Engineer: The target is a DUF7674 domain-containing protein from Bacteria candidate phyla: MADDDAMTPEELLGRLVRLFPDFAEYWNGPDNDERDSDGSFTLHGAFGEFSAYFCERYEELPAERVQALAWLLSECMADPDSDLDDAAASGFLENVAAERFHGDFERYLIGRPLEFYAQWGEGQGL

The starting antibody Fv, numbered sequentially along each chain, is: VH: EVQLVESGGGLVQPGGSLRLSCAASGFTISDAWMHWVRQAPGKGLEWVASITLVYNLTYYADSVKGRFTISADTSKNTAYLQMNSLRAEDTAVYYCARDRESDDYPEGLDYWGQGTLVTVSS VL: DIQMTQSPSSLSASVGDRVTITCRASQSILIFLAWYQQKPGKAPKLLIYSADNLESGVPSRFSGSRSGTDFTLTISSLQPEDFATYYCQQELKFPFTFGQGTKVEIK

Computed backbone of the complex, before any changes:
């Protein structure tokens, strides 16, 4: 029964939108190609669209919400062999790593999210 | 002014079905998260289900997954809880509640209906 | 699931007393905690959101605080109308679990 509670794309989106209510502009906007015609989407799609929102809005986000996101990333990346880890790493962290806020956001991260993100440090081959 | 009015409770046999309604006024349910929370007689509060029409998403407590369906009809500004395969342990007062419409942090369940009693008994 | 453990389960106090109710989360929930008051036969009423923000219309004798995963609801000077059961709820992640409740009785 515990394994049946693994985070689904819908649960991930629910977690993100409760932390960042104005993400609705991006998720429901005309440029979001991450939803299929039946409304379905993937873990990568949710993180990918969210990464665009995060890159544009970072300077306006309250520190507490950014901290909650960092904890969510730790939850997502707890099993490095999971689809959820891959989506968080390549769908989100890799997409935001080249931004000017890199060093500031890095300070919220611990563990595997930090280890992955730090390898993309500003000026390190990017 | 915000109001939520539940209806549809009653006596039902185990294995039966019931549909609860939550008629909303003073706000538009398509702009809010709506929740069902239940309370068994003499017991504490238990979250049951949530719906957001902003993202067209639904969420359920494990105890009701597969048996209950939350939905909404925006033309009637009403949320619903379809309860199937009812069990004695589903006996409770069922409240609907609104998450605040604010574009900031989640701000708790700021408005609740009066509740509707569901009794599952032979 | 995140478990929310309230203590005490019940208490008796006199009008004018300072009353403290605690709620402990089984894992970090940051500030995502609400407190509710429920009187017999009534729906719950929101008192505190985001751990320490007072809901509009709630008397200032109510306050909330957080230390790590421990959350506290304080009534600085208990009034007769504060006879009720109090619940905490975490709002960080599904399922949005409630504490088991604390019944406050006025002596």
């Amino acid at each position: 029964m515990a394994d049946d509670d693994a985070m689904t794309p819908e649960e991930l989106l629910g977690r993100l939108v409760r932390l960042f209510p104005d993400f609705a502009e991006y998720w429901n906007g005309p440029d979001n190609d991450e939803r299929d015609s039946d409304g379905s989407f993937t873990l990568h799609g949710a993180f990918g669209e969210f990464s665009a929102y995060f890159c544009e809005r970072y300077e306006e986000l309250p520190a507490e919400r950014v901290q909650a996101l960092a904890w969510l990333l730790s939850e997502c990346m707890a099993d490095p062999d999971s689809d959820l880890d891959d989506a968080a790493a390549s769908g989100f962290l890799e997409n935001v790593a080249a931004e000017r806020f890199h060093g500031d956001f890095e300070r919220y991260l611990i563990g595997r999210p930090l280890e992955f993100y730090a390898q993309w440090g500003e000026g390190q081959g990017l | 002014e915000v109001q939520l009015v539940e209806s549809g409770g009653g006596l039902v046999q185990p294995g039966g079905s019931l549909r609860l309604s939550c008629a909303a006024s003073g706000f538009t349910i398509s702009d809010a998260w709506m929740h069902w929370v239940r309370q068994a007689p003499g017991k504490g509060l238990e979250w049951v289900a949530s719906i957001t029409l902003v993202y067209n998403l639904t969420y359920y407590a494990d105890s009701v997954k597969g048996r209950f369906t939350i939905s909404a009809d925006t033309s009637k500004n009403t949320a619903y809880l379809q309860m199937n395969s009812l069990r004695a342990e589903d006996t409770a007062v069922y409240y609907c509640a609104r998450d605040r419409e604010s574009d900031d942090y989640p701000e708790g369940l700021d408005y609740w209906g009066q509740g509707t009693l569901v009794t599952v008994s032979s | 699931d995140i478990q929310m453990t309230q203590s005490p389960s019940s208490l008796s106090a006199s009008v004018g007393d300072r009353v403290t109710i605690t709620c402990r989360a089984s894992q970090s929930i940051l500030i995502f905690l609400a407190w509710y008051q429920q009187k017999p036969g009534k729906a719950p009423k929101l008192l505190i959101y985001s751990a320490d923000n007072l809901e509009s219309g709630v008397p200032s004798r109510f306050s909330g605080s957080r230390s790590g995963t421990d959350f506290t609801l304080t009534i600085s000077s208990l009034q007769p109308e504060d006879f009720a059961t109090y619940y905490c709820q975490q709002e960080l992640k599904f399922p949005f679990t409630f504490g088991q409740g604390t019944k406050v009785e006025i002596k």

Analyst: All structures and binding outcomes here are computed predictions, not measurements.

Engineer: With H: and L: marking the heavy and light chains, and target residues unprefixed, what does L:glutamate 91 to aspartate do?

Analyst: The glutamate, in CDR-L3, only grazes Arg18. The mutant is predicted to bind better and becomes the incumbent. Aspartate also just grazes Arg18, while L:Phe94 shifts from Gly14 onto Arg18 and H:Leu57 leaves Phe41. Any benefit may therefore be indirect.

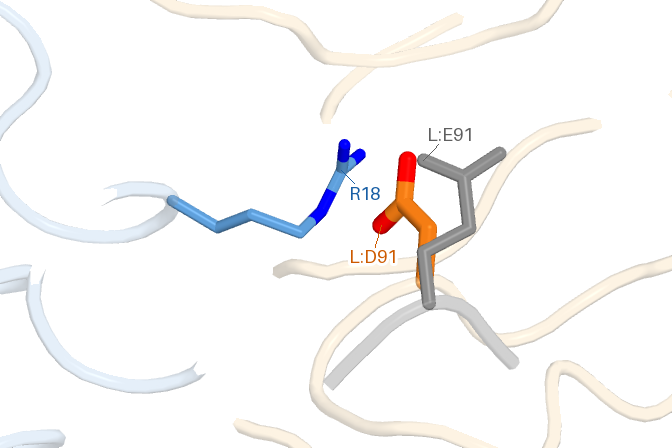
L:glutamate 91 to aspartate beside Arg18, with the old side chain gray, the new one orange and the target blue. Only one of the repeated predictions is pictured each time, with dashes for its possible hydrogen bonds; the text counts only contacts that most of the models share.

Engineer: What about H:tyrosine 55 to lysine, H:tyrosine 59 to glutamine and L:phenylalanine 96 to isoleucine?

Analyst: In CDR-H2, H:Tyr55 lies against Val17, Ala24 and Trp27, H:Tyr59 meets Glu10 and Glu11, and both hydrogen-bond to target backbone. L:Phe96 rests on Arg18. The predicted effect is strongly negative. Lysine reaches Leu13 and Trp27, but the other replacements hardly engage and those hydrogen bonds vanish. Losing the rings probably costs packing too, though no single change can be blamed.

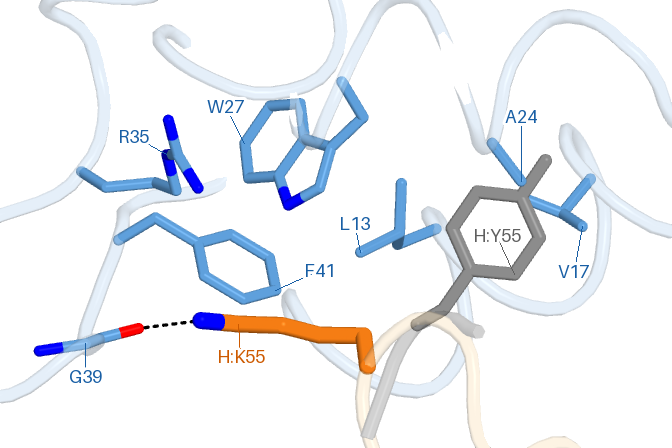
H:tyrosine 55 to lysine, with Leu13, Val17, Ala24 and Trp27.

Engineer: And H:aspartate 99 to glutamate?

Analyst: This CDR-H3 aspartate forms a salt bridge with Arg18. Predicted binding is about the same, so the incumbent stays. Glutamate keeps the bridge, suggesting that either length can deliver the charge.

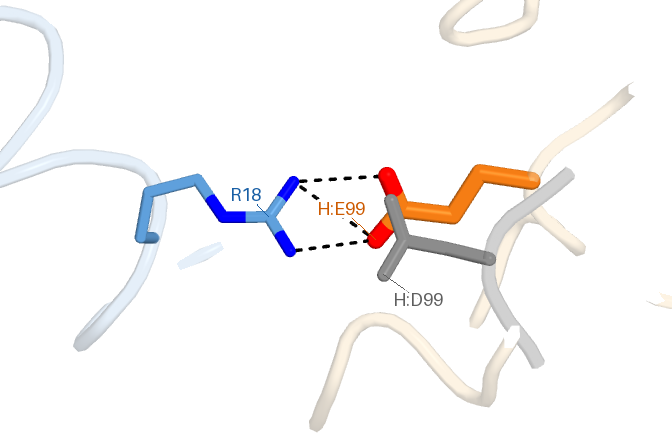
H:aspartate 99 to glutamate, with Arg18.

Engineer: How does H:leucine 57 to phenylalanine fare?

Analyst: The leucine, in CDR-H2, touches Glu10 and Leu13. This mutant is predicted to bind far worse. Its placement on the target is too uncertain for contacts to explain why.

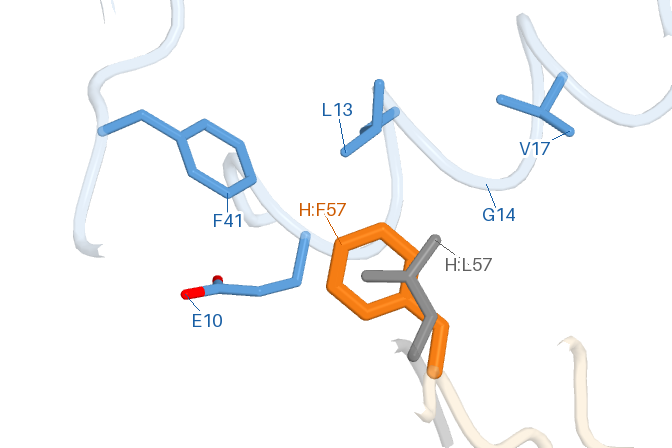
H:leucine 57 to phenylalanine, with Glu10, Leu13 and Val17.

Engineer: What of L:leucine 30 to glycine with L:isoleucine 31 to threonine?

Analyst: In CDR-L1, the leucine sits against Gln67, Ala68 and Trp71, and the isoleucine against Glu64. The pair is expected to help and is carried forward. Glycine merely brushes Trp71, as threonine does Glu64. Lost contacts do not explain a gain, though bulky hydrophobic groups may suit this partly polar patch poorly.

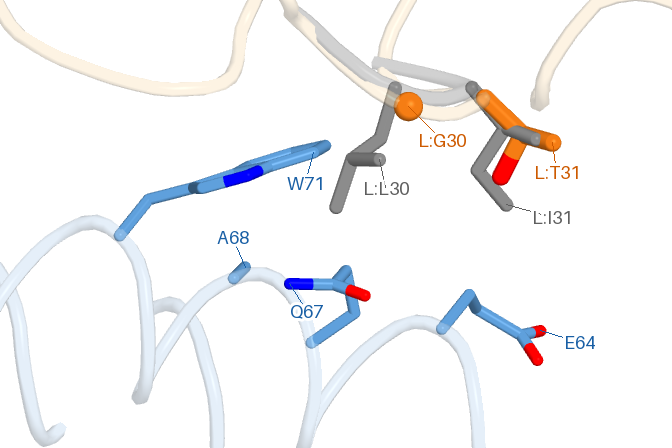
L:leucine 30 to glycine and L:isoleucine 31 to threonine, with Glu64, Gln67, Ala68 and Trp71.

Engineer: Suppose H:leucine 53 to isoleucine, H:leucine 57 to phenylalanine and H:aspartate 99 to glutamate come together?

Analyst: H:Leu53 has no stable target contact, H:Leu57 touches Glu10 and Leu13, and H:Asp99 pairs with Arg18. The predicted effect is positive, and all three enter the incumbent. Phenylalanine covers hydrophobic Leu13, Val17 and Ala24, and glutamate retains the bridge. H:Tyr55 trades Val17 and Pro21 for a hydrogen bond to Glu25, while H:Trp33 gains Pro21. Since phenylalanine alone fares badly, its fit probably depends on the accompanying changes or the altered CDR-L1.

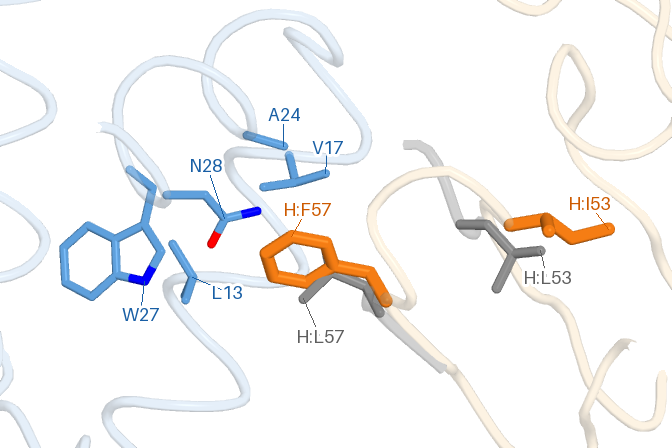
H:leucine 57 to phenylalanine and H:leucine 53 to isoleucine near Leu13, Val17 and Ala24, with the old binder overlaid on the new pose.

Engineer: What follows from H:aspartate 104 to leucine plus L:glycine 30 to proline?

Analyst: The CDR-H3 aspartate skims Pro21, and the glycine skims Trp71. Together the changes are expected to hurt badly. Leucine finds no lasting partner, proline presses on Trp71, H:Trp33 loses Pro21 and H:Tyr105 loses Phe20. Proline may constrain its loop, or leucine may be left exposed.

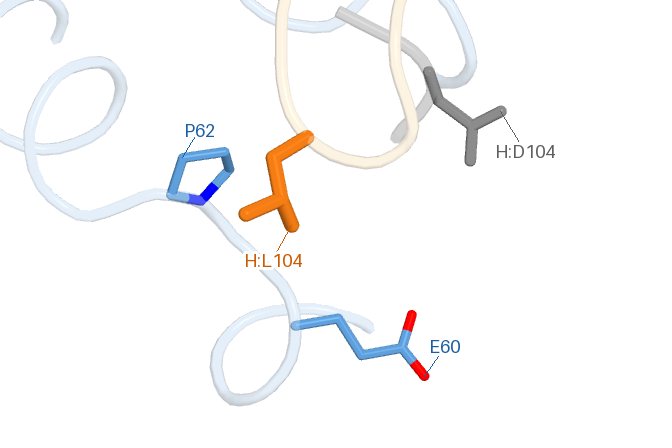
H:aspartate 104 to leucine near Glu60 and Pro62, with the old binder overlaid on the new pose.

Engineer: And H:tyrosine 55 to arginine, H:aspartate 104 to glutamate and H:proline 106 to leucine?

Analyst: The tyrosine contacts Ala24 and Glu25, and the aspartate skims Pro21. The proline lies on Arg18 and Pro21, with a backbone hydrogen bond to Arg65. The mutant is predicted to bind worse. Arginine forms a salt bridge with Glu25 and leucine preserves proline's contacts, but H:Glu104 approaches Asp22. Repulsion between those acids may contribute.

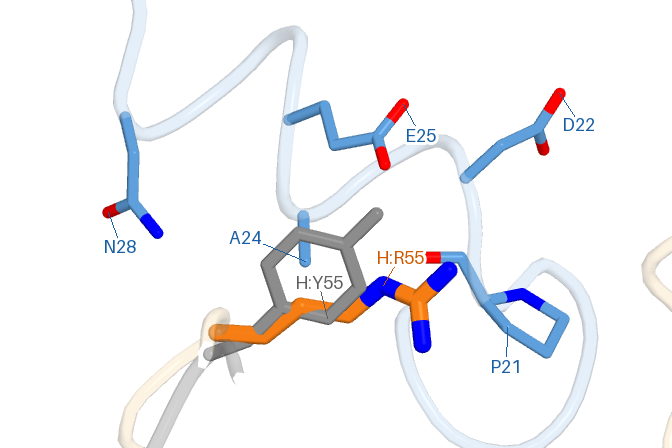
H:tyrosine 55 to arginine, with Pro21, Ala24, Glu25 and Asn28.

Engineer: How about H:histidine 35 to aspartate with H:glutamate 99 to tyrosine?

Analyst: The CDR-H1 histidine scarcely reaches Arg18, the glutamate's salt-bridge partner. Here the predicted effect is negative. Aspartate makes no steady contact, tyrosine only leans on Arg18, and H:Pro106 loses Pro21 and Arg65. L:Asp91 picks up a bridge to Arg18, apparently without making up for these losses.

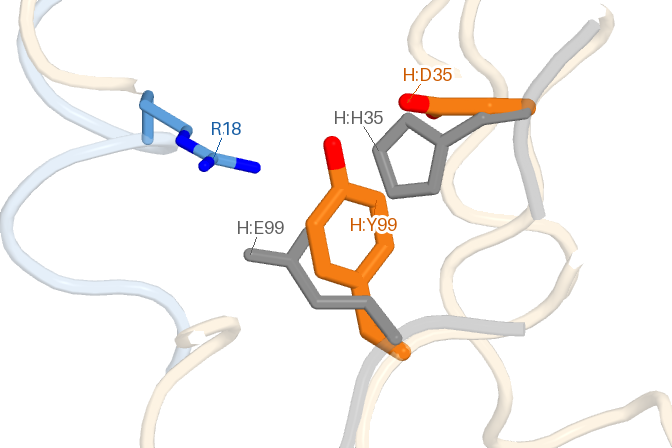
H:glutamate 99 to tyrosine and H:histidine 35 to aspartate, with Arg18.

Engineer: What do H:phenylalanine 57 to tyrosine and H:glutamate 99 to glutamine do?

Analyst: The ring covers Leu13, Val17 and Ala24, and the acid pairs with Arg18. Much worse binding is predicted. Tyrosine exchanges Ala24 for a hydrogen bond to Asn28, neutral glutamine hardly meets Arg18, and H:Tyr55 loses its bond to Glu25. The missing salt bridge is a plausible cause, but it is not isolated.

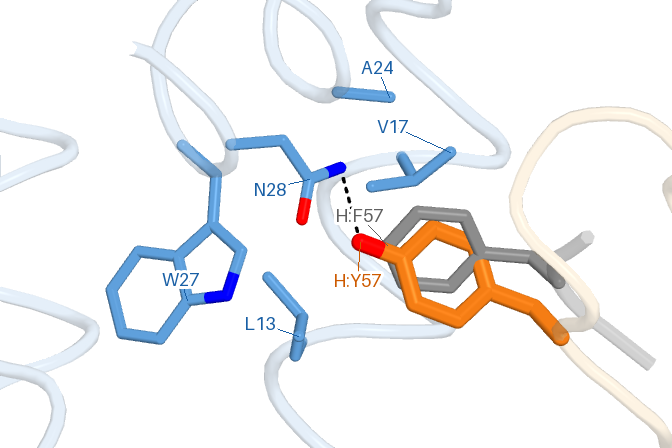
H:phenylalanine 57 to tyrosine, with Leu13, Val17, Ala24 and Asn28.

Engineer: And L:leucine 92 to valine?

Analyst: This CDR-L3 leucine rests against Trp71. The change is expected to hurt greatly. Valine still touches Trp71, while across the interface H:Trp33 loses Pro21 and H:Tyr55 loses Glu25. The shorter, beta-branched side chain may shift how the whole antibody sits.

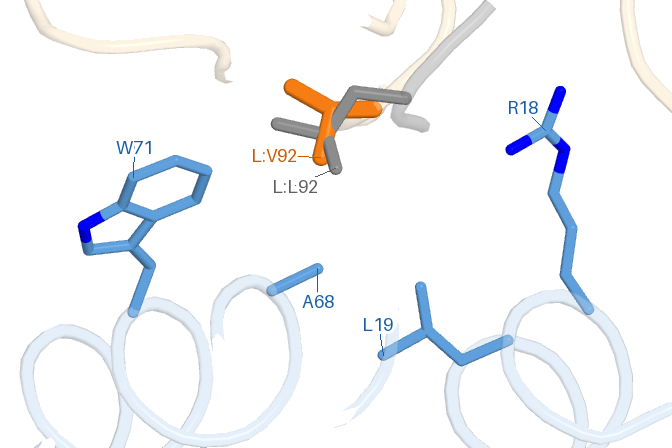
L:leucine 92 to valine, with Arg18, Leu19, Ala68 and Trp71.

Engineer: What happens with L:glycine 30 to aspartate?

Analyst: Glycine has only a glancing contact with Trp71. The mutant is predicted to bind worse than the incumbent. Aspartate lies against Trp71 and Glu64, where another negative charge is probably unwelcome.

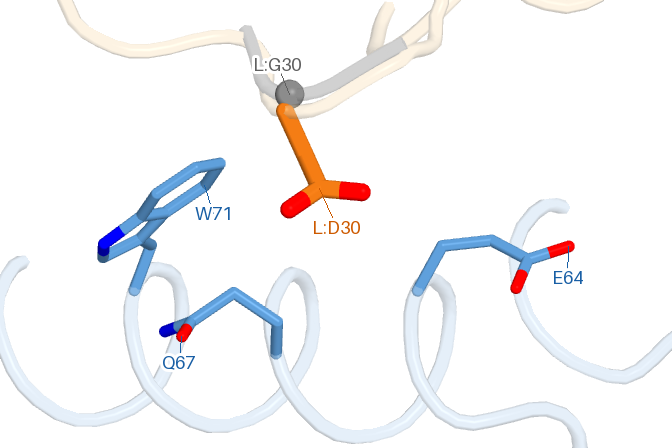
L:glycine 30 to aspartate, with Glu64, Gln67 and Trp71.

Engineer: And L:aspartate 91 to tyrosine?

Analyst: The aspartate has a backbone hydrogen bond with Arg18. The predicted effect is roughly neutral, and aspartate stays. Tyrosine keeps that bond, which may explain why such a different side chain is tolerated.

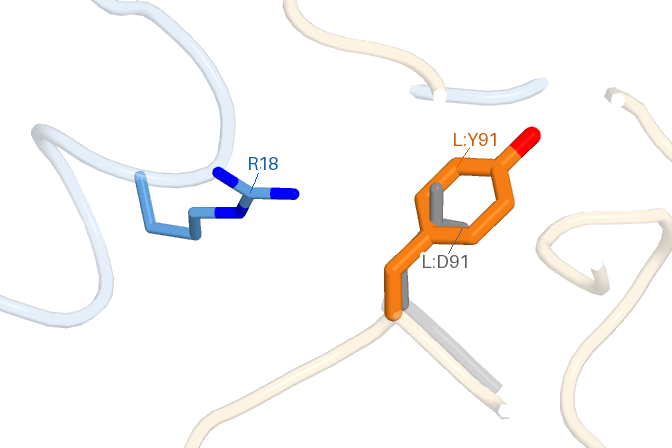
L:aspartate 91 to tyrosine, with Arg18.

Engineer: What about H:isoleucine 29 to leucine, H:aspartate 104 to leucine and L:glycine 30 to proline?

Analyst: The CDR-H1 isoleucine has no consistent target contact, while the aspartate grazes Pro21 and the glycine Trp71. This mutant is predicted to bind far worse. H:Leu29 stays unengaged, H:Leu104 brushes Pro21 and Asp22, and L:Pro30 again presses on Trp71. The latter two probably drive the loss, as they also fare badly without H:Leu29.

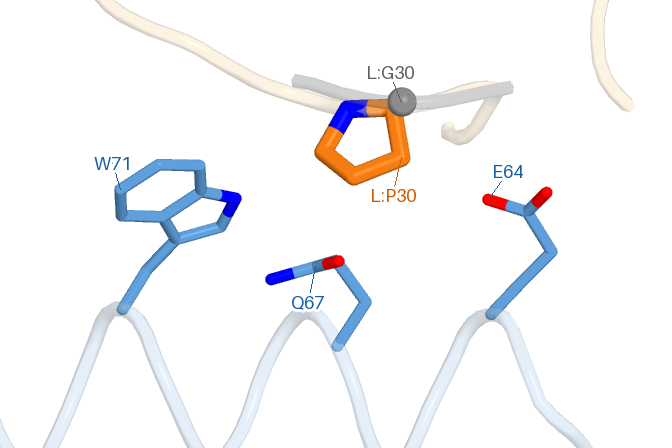
L:glycine 30 to proline, with Glu64, Gln67 and Trp71.

Engineer: Which design is best overall?

Analyst: The incumbent carrying H:Ile53, H:Phe57, H:Glu99, L:Gly30, L:Thr31 and L:Asp91, which is predicted to bind far better than the start: VH: EVQLVESGGGLVQPGGSLRLSCAASGFTISDAWMHWVRQAPGKGLEWVASITIVYNFTYYADSVKGRFTISADTSKNTAYLQMNSLRAEDTAVYYCARERESDDYPEGLDYWGQGTLVTVSS VL: DIQMTQSPSSLSASVGDRVTITCRASQSIGTFLAWYQQKPGKAPKLLIYSADNLESGVPSRFSGSRSGTDFTLTISSLQPEDFATYYCQQDLKFPFTFGQGTKVEIK

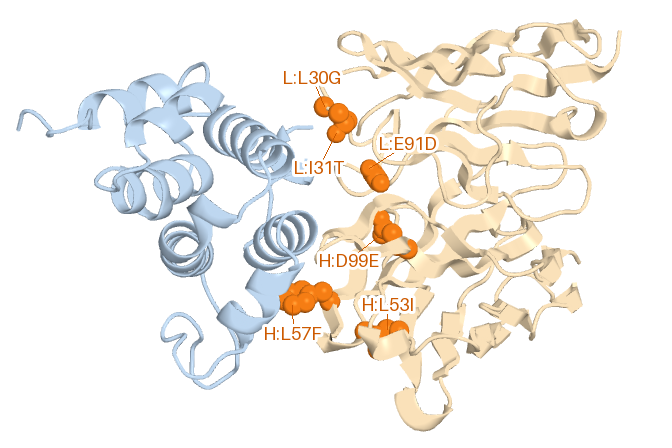
The final complex, with the target pale blue, the binder pale orange and side chains that differ from the start as orange spheres.

Engineer: What does this target want from a binder?

Analyst: The predictions favor surrounding Arg18 with an acid at H:99 and the rings of H:Trp33, H:Pro106, L:Phe94 and L:Phe96. They favor tyrosines at H:55 and H:59 for packing and hydrogen bonds, and a hydrophobic residue at H:57 against Leu13, with phenylalanine helpful only in combination. Near Trp71 they prefer leucine at L:92 and glycine at L:30, alongside L:Thr31. L:91 accepts aspartate or tyrosine.

They argue against valine at L:92 and aspartate at L:30. Less certainly, since these changes come in groups, they disfavor stripping the aromatics, neutralizing H:99, bringing an acid close to Asp22, and combining H:Leu104 with L:Pro30.